# Mutating an antibody against the KilA-N domain of phage P1

The target is the KilA-N domain of protein kilA from Escherichia phage P1: STTLPVICGVEITTDRAGRYNLNALHRASGLGAHKAPAQWLRTLSAKQLIEELEKETMQNCIVSFEGRGGGTFAHELLAVEYAGWISPAFRLKVNQTFIDY

The starting binder is an antibody Fv: VH: EVQLLESGGGLVQPGGSLRLSCAASGFTMSGAEISWVRQAPGKGLEWVSSIIISRNLTYYADSVKGRFTISRDNSKNTLYLQMNSLRAEDTAVYYCARRFFLRRLVRGDNVVWGQGTTVTVSS VL: QAVLTQPASLSASPGASASLTCTLRSGISVGNEIIYWYQQKPGSPPQYLLRYLSDSVKQQGSGVPSRFSGSKDASANAGILLISGLQSEDEADYYCMIDGQTSTVFGGGTKLTVL

In silico complex, binder last:
């Protein structure tokens, strides 16, 4: 119960609420800035998913923290969607890791 | 009916140890965050520690790191706060509180507080 | 440099409204934070009132009267608890709370007196 998922050698950290670090997912993908979390978050589909999930949970589902160990952290359902936006191959890797985890 | 009941408070000397219990009923601990929050006499609320049950993630205030340990016993639906190396400034009423994080369709029961248990650290 | 700052006291008349502020320190934007509010009467544990992120993402605690509501003042970087139609039983201490990455932080509390 002390392990975090590791994808392509990158530990996918969480915040205290268990939201996953999207910057860690981006690093695990190996892709450049065009696939950074901020690019996904500007899309209409990401905004709509966030709004719907926040209405269902009545909690913030995306949070950002500055500093070492920080980044943009997302509800697990949003993290999976971000992985899918990065690429189909990465979606499969992330989904398989979460299933095995 | 959701209930939290703290116990284990008492009088203890500086440097001593005490274990508080938070007995939970009326909900499944899975998906819950349980926190210990204390209140010194005449003072405000101070967060002490939390555990995110589903992930077994624990967090501590800087003032208690290394001295306090939060743990649980699934067979008893009970959480514990082990307090070691107690100091006079740890004197407070200790509350446990339960919150659900990130659960879909949560209604009307997000945050519940217990009644508190009093810890006095004095020579 | 407290993370959350609340005025120590506030007074208001029965029937009036009270606006309790919870100001976040520089570096933490109120727009990104879900603000929890609690009421505590002497000799009793705190009680959950509500939480507020936005008008579409908020929750009223079970049994909490609708005269309690949350909002934010972005220009002041503050969460706001509004209590309208003040009643004598609203005299209490009120605490705001937010979550950090690895911590939870309470404000210092506001003592509301209803005169």
């Amino acid at each position: 119960s002390t392990t975090l998922p590791v994808i392509c050698g990158v530990e996918i950290t969480t915040d205290r609420a268990g939201r996953y670090n999207l910057n860690a997912l981006h690093r695990a993908s190996g892709l450049g800035a065009h696939k950074a979390p901020a690019q996904w978050l500007r899309t209409l589909s990401a905004k709509q998913l966030i709004e719907e999930l926040e209405k269902e949970t009545m909690q913030n589902c995306i949070v950002s923290f500055e500093g070492r160990g920080g980044g943009t952290f997302a509800h697990e359902l949003l993290a999976v969607e971000y992985a899918g936006w990065i690429s189909p191959a990465f979606r499969l890797k992330v989904n398989q890791t979460f299933i095995d985890y | 009916e959701v209930q939290l009941l703290e116990s284990g408070g008492g009088l203890v000397q500086p440097g001593g140890s005490l274990r508080l219990s938070c007995a939970a009923s009326g909900f499944t601990m899975s998906g819950a965050e349980i926190s210990w929050v204390r209140q010194a006499p005449g003072k405000g609320l101070e967060w002490v520690s939390s555990i995110i049950i589903s992930r077994n993630l624990t967090y501590y205030a800087d003032s208690v790191k290394g001295r306090f340990t939060i743990s649980r016993d699934n067979s008893k639906n009970t959480l514990y706060l082990q307090m070691n190396s107690l100091r006079a400034e740890d004197t407070a009423v200790y509350y446990c509180a339960r919150r659900f994080f990130l659960r879909r369709l949560v209604r009307g029961d997000n945050v519940v507080w217990g009644q508190g248990t009093t810890v006095t650290v004095s020579s | 440099q407290a993370v959350l700052t609340q005025p120590a006291s506030l007074s208001a008349s029965p029937g009036a409204s009270a606006s309790l502020t919870c100001t976040l320190r520089s570096g933490i934007s109120v727009g990104n934070e879900i603000i929890y509010w609690y009421q505590q009467k002497p000799g009793s544990p705190p009680q959950y009132l509500l939480r507020y992120l936005s008008d579409s993402v908020k929750q009223q605690g079970s049994g909490v009267p609708s005269r309690f509501s949350g909002s934010k003042d972005a220009s002041a970087n503050a969460g706001i608890l509004l209590i309208s139609g003040l009643q004598s039983e609203d005299e209490a201490d009120y605490y705001c709370m937010i979550d950090g990455q690895t911590s939870t932080v309470f404000g210092g509390g506001t003592k509301l007196t209803v005169l």

Residues are numbered sequentially along each chain. H: and L: mark the antibody's heavy and light chains, and target residues have no prefix. All structures and binding outcomes here come from prediction, with nothing measured.

## The site

In the starting model, the target's loop residue R16 sits between the antibody chains, forming salt bridges with H:E33 and L:D99 and hydrogen bonds with H:S50 and L:T104. L:Q101 bonds to the backbones of R16 and G69 and rests against D15 and F65. Elsewhere, H:R55 pairs with E76, H:R104 pairs with E56, and the light chain covers the loop from M58 to N60.

Each mutant is compared with its parent, the best design so far, and its mutations carry forward only if it improves on that parent.

## L:E33Y and L:D99E

L:E33Y with L:D99E is flagged as a possible loss of predicted affinity. L:E33 has no stable target contact in the parent, whereas L:D99 pairs with R16. Glutamate's extra length may spoil that pairing, but the mutant cannot be placed reliably enough to tell.

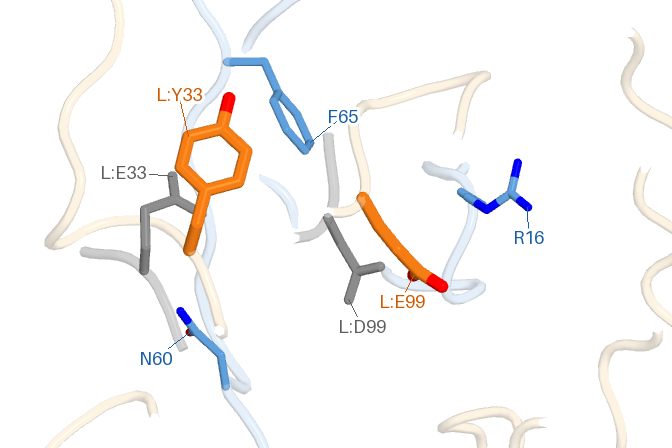
L:D99E and L:E33Y near R16, N60 and F65, with old side chains gray, new ones orange and target residues blue. These views use one predicted model apiece and draw its polar contacts as dashes; the discussion ignores those that don't recur across predictions.

## H:R103L, H:V106H and L:I34Q

Here H:R103L, H:V106H and L:I34Q keep predicted binding about steady. Both heavy-chain positions only graze the target before and after, which may explain the tolerance. L:Q34 keeps the isoleucine's contact with Q59 but loses N60.

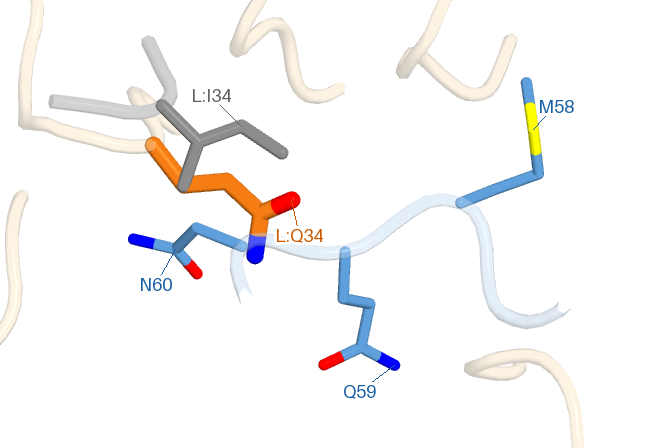
L:I34Q beside M58, Q59 and N60.

## L:E33Y and L:Q101P

Under L:E33Y and L:Q101P, predicted affinity goes down sharply, and no reliable complex emerges. Proline lacks the side-chain amide that bonds to G69 and may also constrain the antibody loop, though the tyrosine could share the blame.

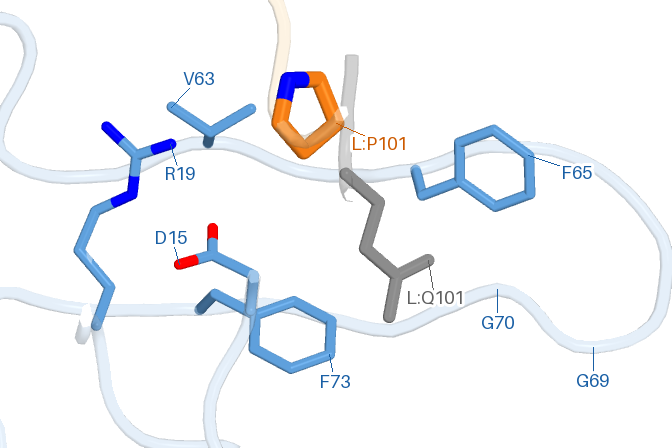
L:Q101P with D15, F65, G69 and F73.

## H:I52D, H:L102Q and L:T104D

Per the model, H:I52D, H:L102Q and L:T104D probably leave recognition intact. H:D52 stays against R16, while H:Q102 gives up the leucine's contacts with A17, R19 and H75. L:D104 turns a hydrogen bond to R16 into a salt bridge, but L:D99 loses its own, so the added charge may just replace an existing partner.

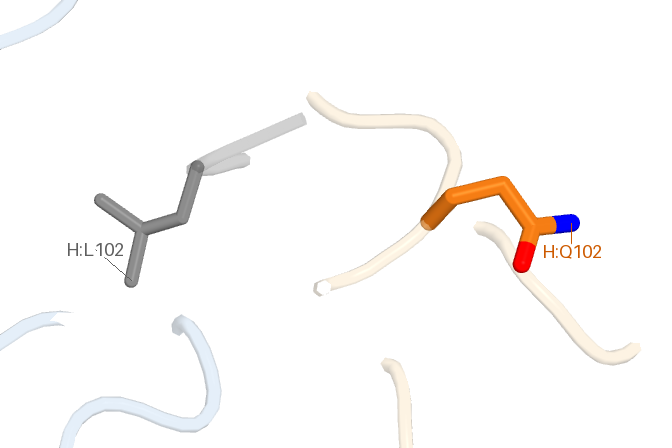
H:L102Q, with the old binder laid onto the new pose and no target residue close enough to draw.

## L:G100L and L:Q101P

When L:G100L and L:Q101P are modeled, the complex is strongly destabilized, leaving no trustworthy structure. L:G100 sits at the edge of R16 and F65 in the parent. Leucine may crowd that space just as proline removes the neighboring bond to G69.

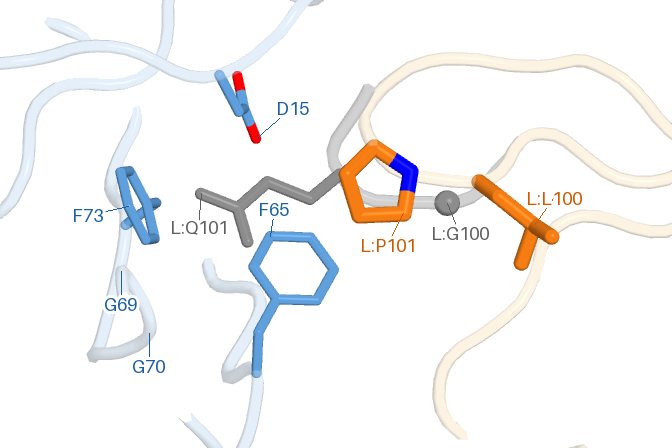
L:Q101P and L:G100L near D15, F65 and G69.

## H:R104G, H:V106H and H:R107K

Should the binder carry H:R104G, H:V106H and H:R107K, its affinity is expected to rise slightly. Position H:104 trades its E56 salt bridge for backbone hydrogen bonds to H75 and E76. H:K107 meets E56 where the arginine had no lasting contact, H:H106 brushes T57, and H:L105 settles against L77. Glycine's flexibility may let CDR-H3 refit, although its effect is not isolated. This mutant becomes the parent.

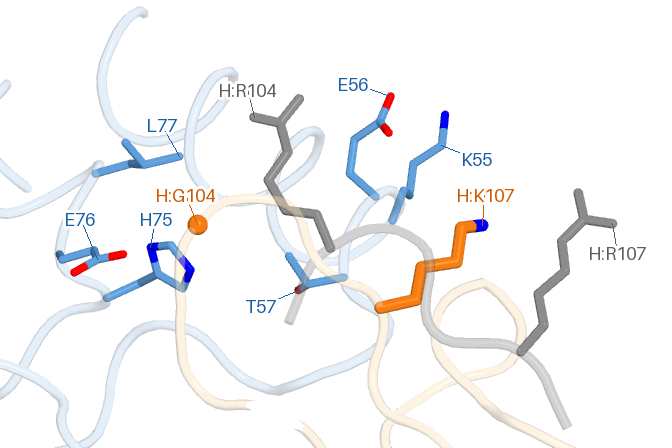
H:R104G and H:R107K near E56, H75 and E76, with the old binder laid onto the new pose.

## L:Q101P and L:T102Y

The prediction flags L:Q101P with L:T102Y as a possible affinity loss. Proline keeps the R16 backbone bond and the F65 contact but loses G69 and F73. L:Y102 picks up a hydrogen bond to G69, apparently without making up the difference.

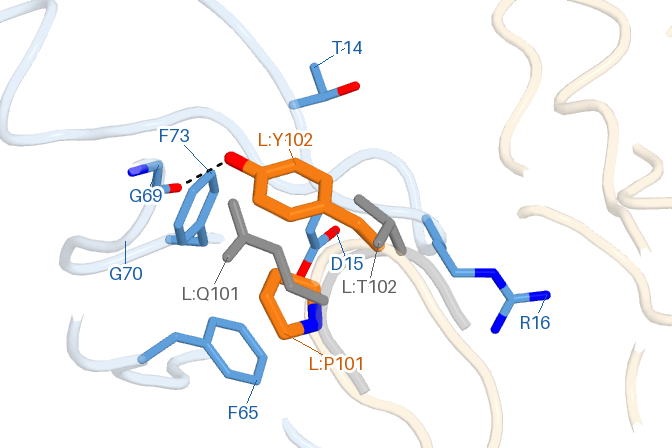
L:Q101P and L:T102Y with R16, F65, G69 and F73.

## H:R55H and L:T104Q

Here H:R55H and L:T104Q lower predicted binding. Histidine, shorter and mostly neutral, loses the arginine's salt bridge to E76 and hydrogen bond to Y20. L:Q104 touches R16 but lacks the threonine's hydrogen bond. Either loss could matter.

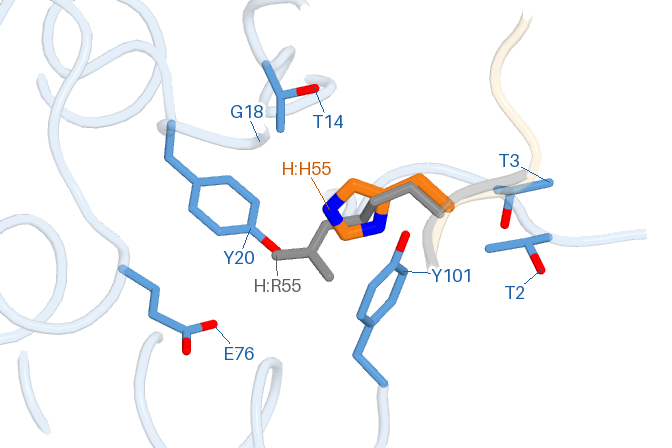
H:R55H near G18, Y20 and E76.

## L:S56V and L:S103Q

Under L:S56V and L:S103Q, computed affinity holds steady. Valine makes firmer contact with K55 than serine does, while positions L:103 and L:101 lose their backbone hydrogen bonds to R16. The gain and losses may cancel.

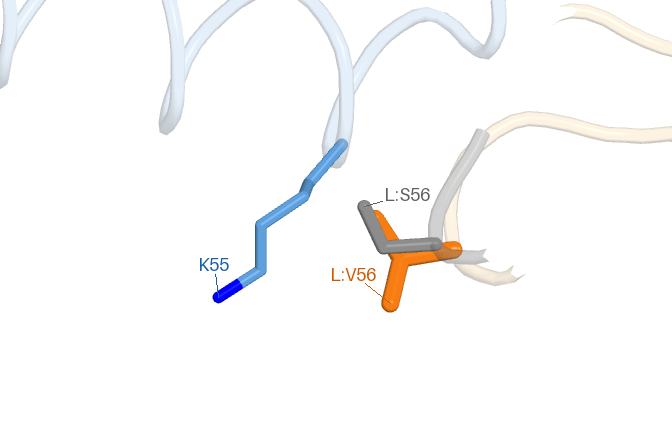
L:S56V beside K55.

## L:R51I and L:V57L

Per the model, L:R51I and L:V57L probably impair recognition severely, and the binding geometry becomes uncertain. In the parent, framework residue L:R51 bonds to the M58 backbone, and L:V57 fits against E54, M58 and Q59. Isoleucine cannot supply that bond, and leucine may be too bulky for the valine's place.

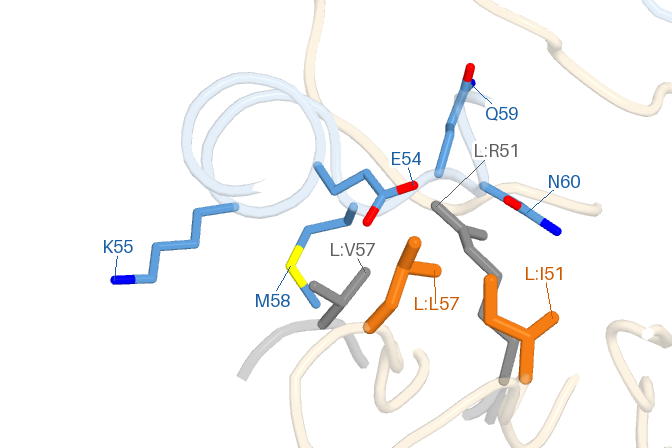
L:V57L and L:R51I near E54, M58 and Q59.

## H:Y59R and H:G108Q

When H:Y59R and H:G108Q are modeled, the complex is destabilized. With no dependable mutant structure, the clues come from the parent. H:Y59 lies against R16, where arginine could bring repulsion. H:G108 bonds backbone to backbone with T57, a close approach that a side chain might obstruct.

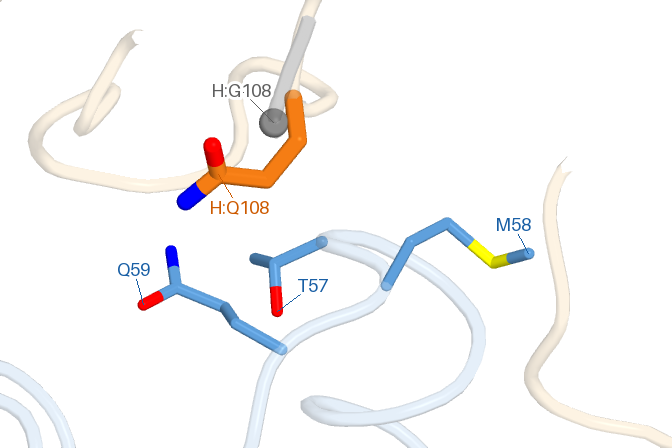
H:G108Q with T57, M58 and Q59.

## H:F101Y and L:N32Q

Should the binder carry H:F101Y and L:N32Q, its affinity is predicted to rise. H:Y101 rests on A17, where the parent's phenylalanine has no consistent contact. L:Q32 keeps its backbone bond to N60 and, being a methylene longer, also reaches V63 and bonds to the S64 backbone. Both mutations plausibly help, and both pass into the new parent.

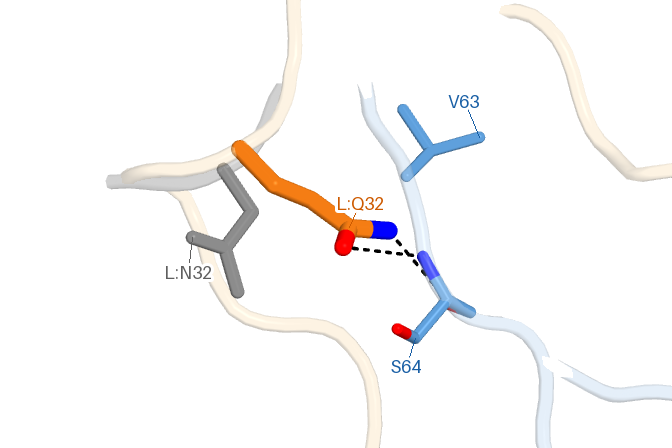
L:N32Q beside V63 and S64.

## L:Q32G and L:Q101P

L:Q32G with L:Q101P is flagged for a possible large loss of predicted affinity. Glycine gives up V63 and S64 and only skims N60, while proline loses D15 and the G69 bond. Together they seem to loosen the light chain's hold on the strand around S64 and the loop beyond it.

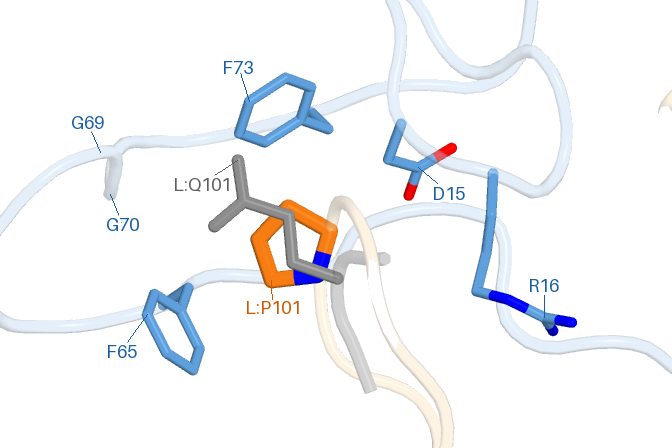
L:Q101P with D15, R16, F65 and G69.

## H:L102V, L:L53K and L:Q101P

Here H:L102V, L:L53K and L:Q101P reduce modeled binding. Lysine replaces simple contact with N60 by a hydrogen bond and adds a salt bridge to E54. That apparently fails to offset the other changes: valine withdraws from T57 and Q59, and proline again drops D15 and G69.

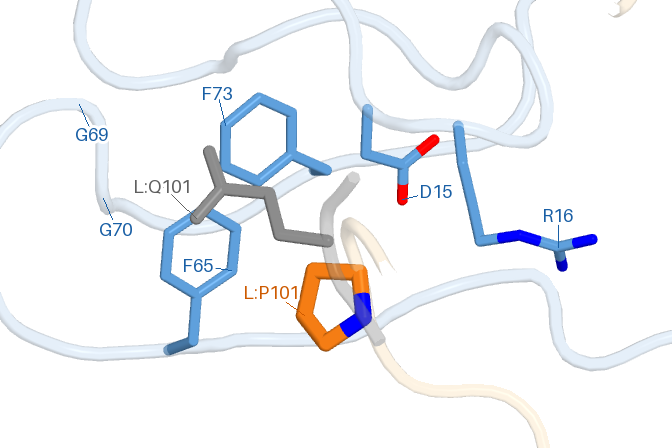
L:Q101P near D15, R16, G69 and F73.

## H:L102V and L:T102Y

Under H:L102V and L:T102Y, predicted affinity stays about level. Valine this time preserves the leucine's contacts with T57 and Q59. Tyrosine adds contact with D15, perhaps balanced by H:K107 leaving E56 and T57.

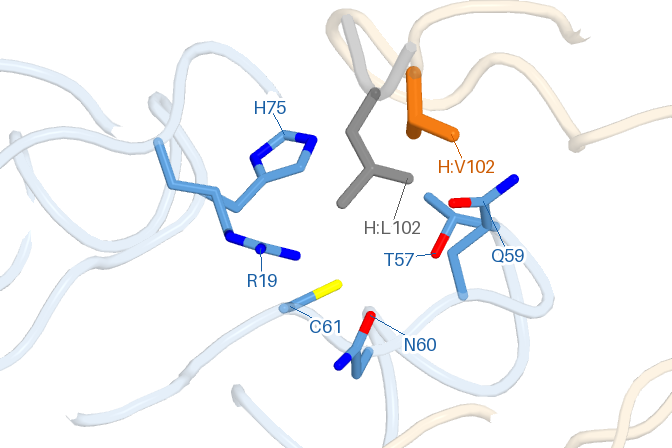
H:L102V near T57, Q59 and H75.

## H:R55L, H:Y101I and L:R51M

Per the model, H:R55L, H:Y101I and L:R51M probably do major damage to recognition, and no convincing arrangement is found. Leucine cannot reproduce H:R55's polar bonds to Y20 and E76, making it a likely contributor. However, H:Y101's contact with A17 is also at stake, as is L:R51's light touch on M58 and Q59.

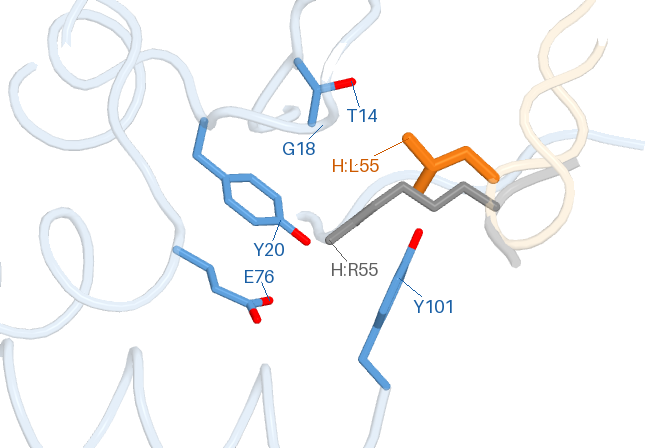
H:R55L with G18, Y20 and E76.

## L:R51N and L:S103D

When L:R51N and L:S103D are modeled, the complex becomes less stable. The shorter asparagine loses even glancing contact with M58 and Q59. Despite its complementary charge, L:D103 forms no salt bridge with R16 and loses the serine's backbone bond to it. The pairing of H:R55 with E76 also disappears, suggesting a wider shift.

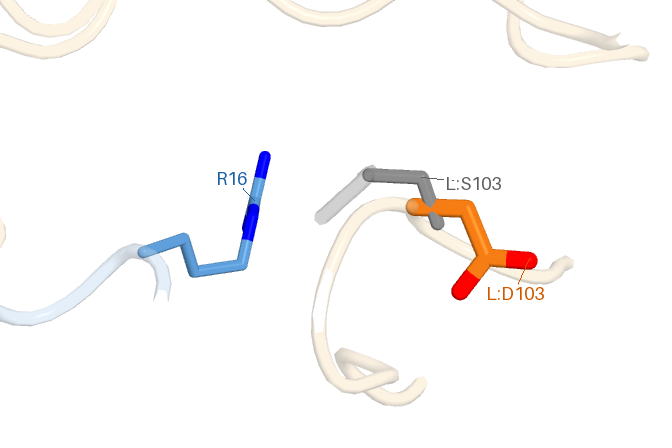
L:S103D beside R16.

## H:I52L and H:L102V

Should the binder carry H:I52L and H:L102V, its affinity is expected to increase. H:L52 grazes R16 as isoleucine does, and now A17 and G18 too. H:V102 has only faint contact with Q59 and H75, where leucine sits against T57 and Q59. These contacts do not explain the gain, but the mutant becomes the parent.

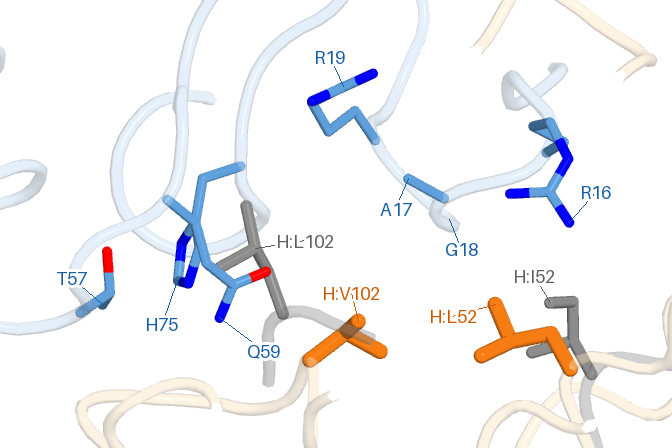
H:L102V and H:I52L with R16, A17, T57, Q59 and H75.

## H:V111I and L:T104E

The prediction flags H:V111I with L:T104E as a possible affinity loss. Position H:111 has no persistent contact either way. L:E104 replaces a hydrogen bond to R16 with a salt bridge, but L:D99 fits less closely against R16, and L:R51 loses its M58 bond. Aspartate and glutamine at L:104 also coincide with reduced L:D99 contact, hinting that these positions compete for the arginine.

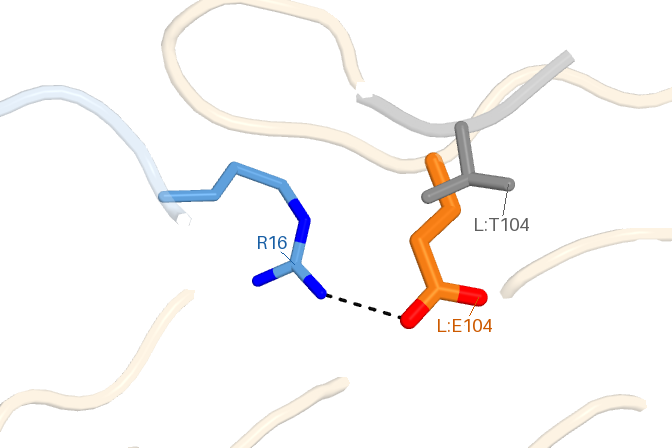
L:T104E beside R16.

## The resulting design

The best design overall is: VH: EVQLLESGGGLVQPGGSLRLSCAASGFTMSGAEISWVRQAPGKGLEWVSSILISRNLTYYADSVKGRFTISRDNSKNTLYLQMNSLRAEDTAVYYCARRFYVRGLHKGDNVVWGQGTTVTVSS VL: QAVLTQPASLSASPGASASLTCTLRSGISVGQEIIYWYQQKPGSPPQYLLRYLSDSVKQQGSGVPSRFSGSKDASANAGILLISGLQSEDEADYYCMIDGQTSTVFGGGTKLTVL

It carries H:I52L, H:F101Y, H:L102V, H:R104G, H:V106H, H:R107K and L:N32Q. It is predicted to bind far better than the starting antibody, with moderate confidence in the interface.

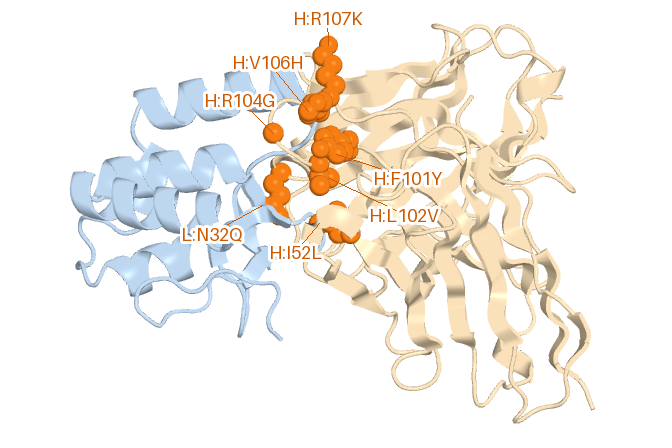
The final complex, with the target pale blue, the binder pale orange and side chains that differ from the start as orange spheres.

## What this target wants

The predictions favor surrounding R16 with acids at H:33 and L:99, small hydroxyl side chains at H:50 and L:104, and an aromatic ring at H:59. Mutants that add more acids nearby bring no gain.

They also favor polar side chains long enough to reach the target's backbone: glutamine at L:32 for S64, glutamine at L:101 for G69, and arginine at L:51 for M58. Arginine at H:55 links G18, Y20 and E76, while the aliphatic L:I34, L:L53 and L:V57 cover the region from E54 to N60. In CDR-H3, glycines at H:104 and H:108 appear to let the backbone bond directly to H75, E76 and T57.

Because the mutations come in groups, these preferences are inferences. The most consistent warning is against proline at L:101, since every mutant carrying it has lower predicted affinity. The models likewise disfavor mutants that replace the arginine at H:55 or L:51.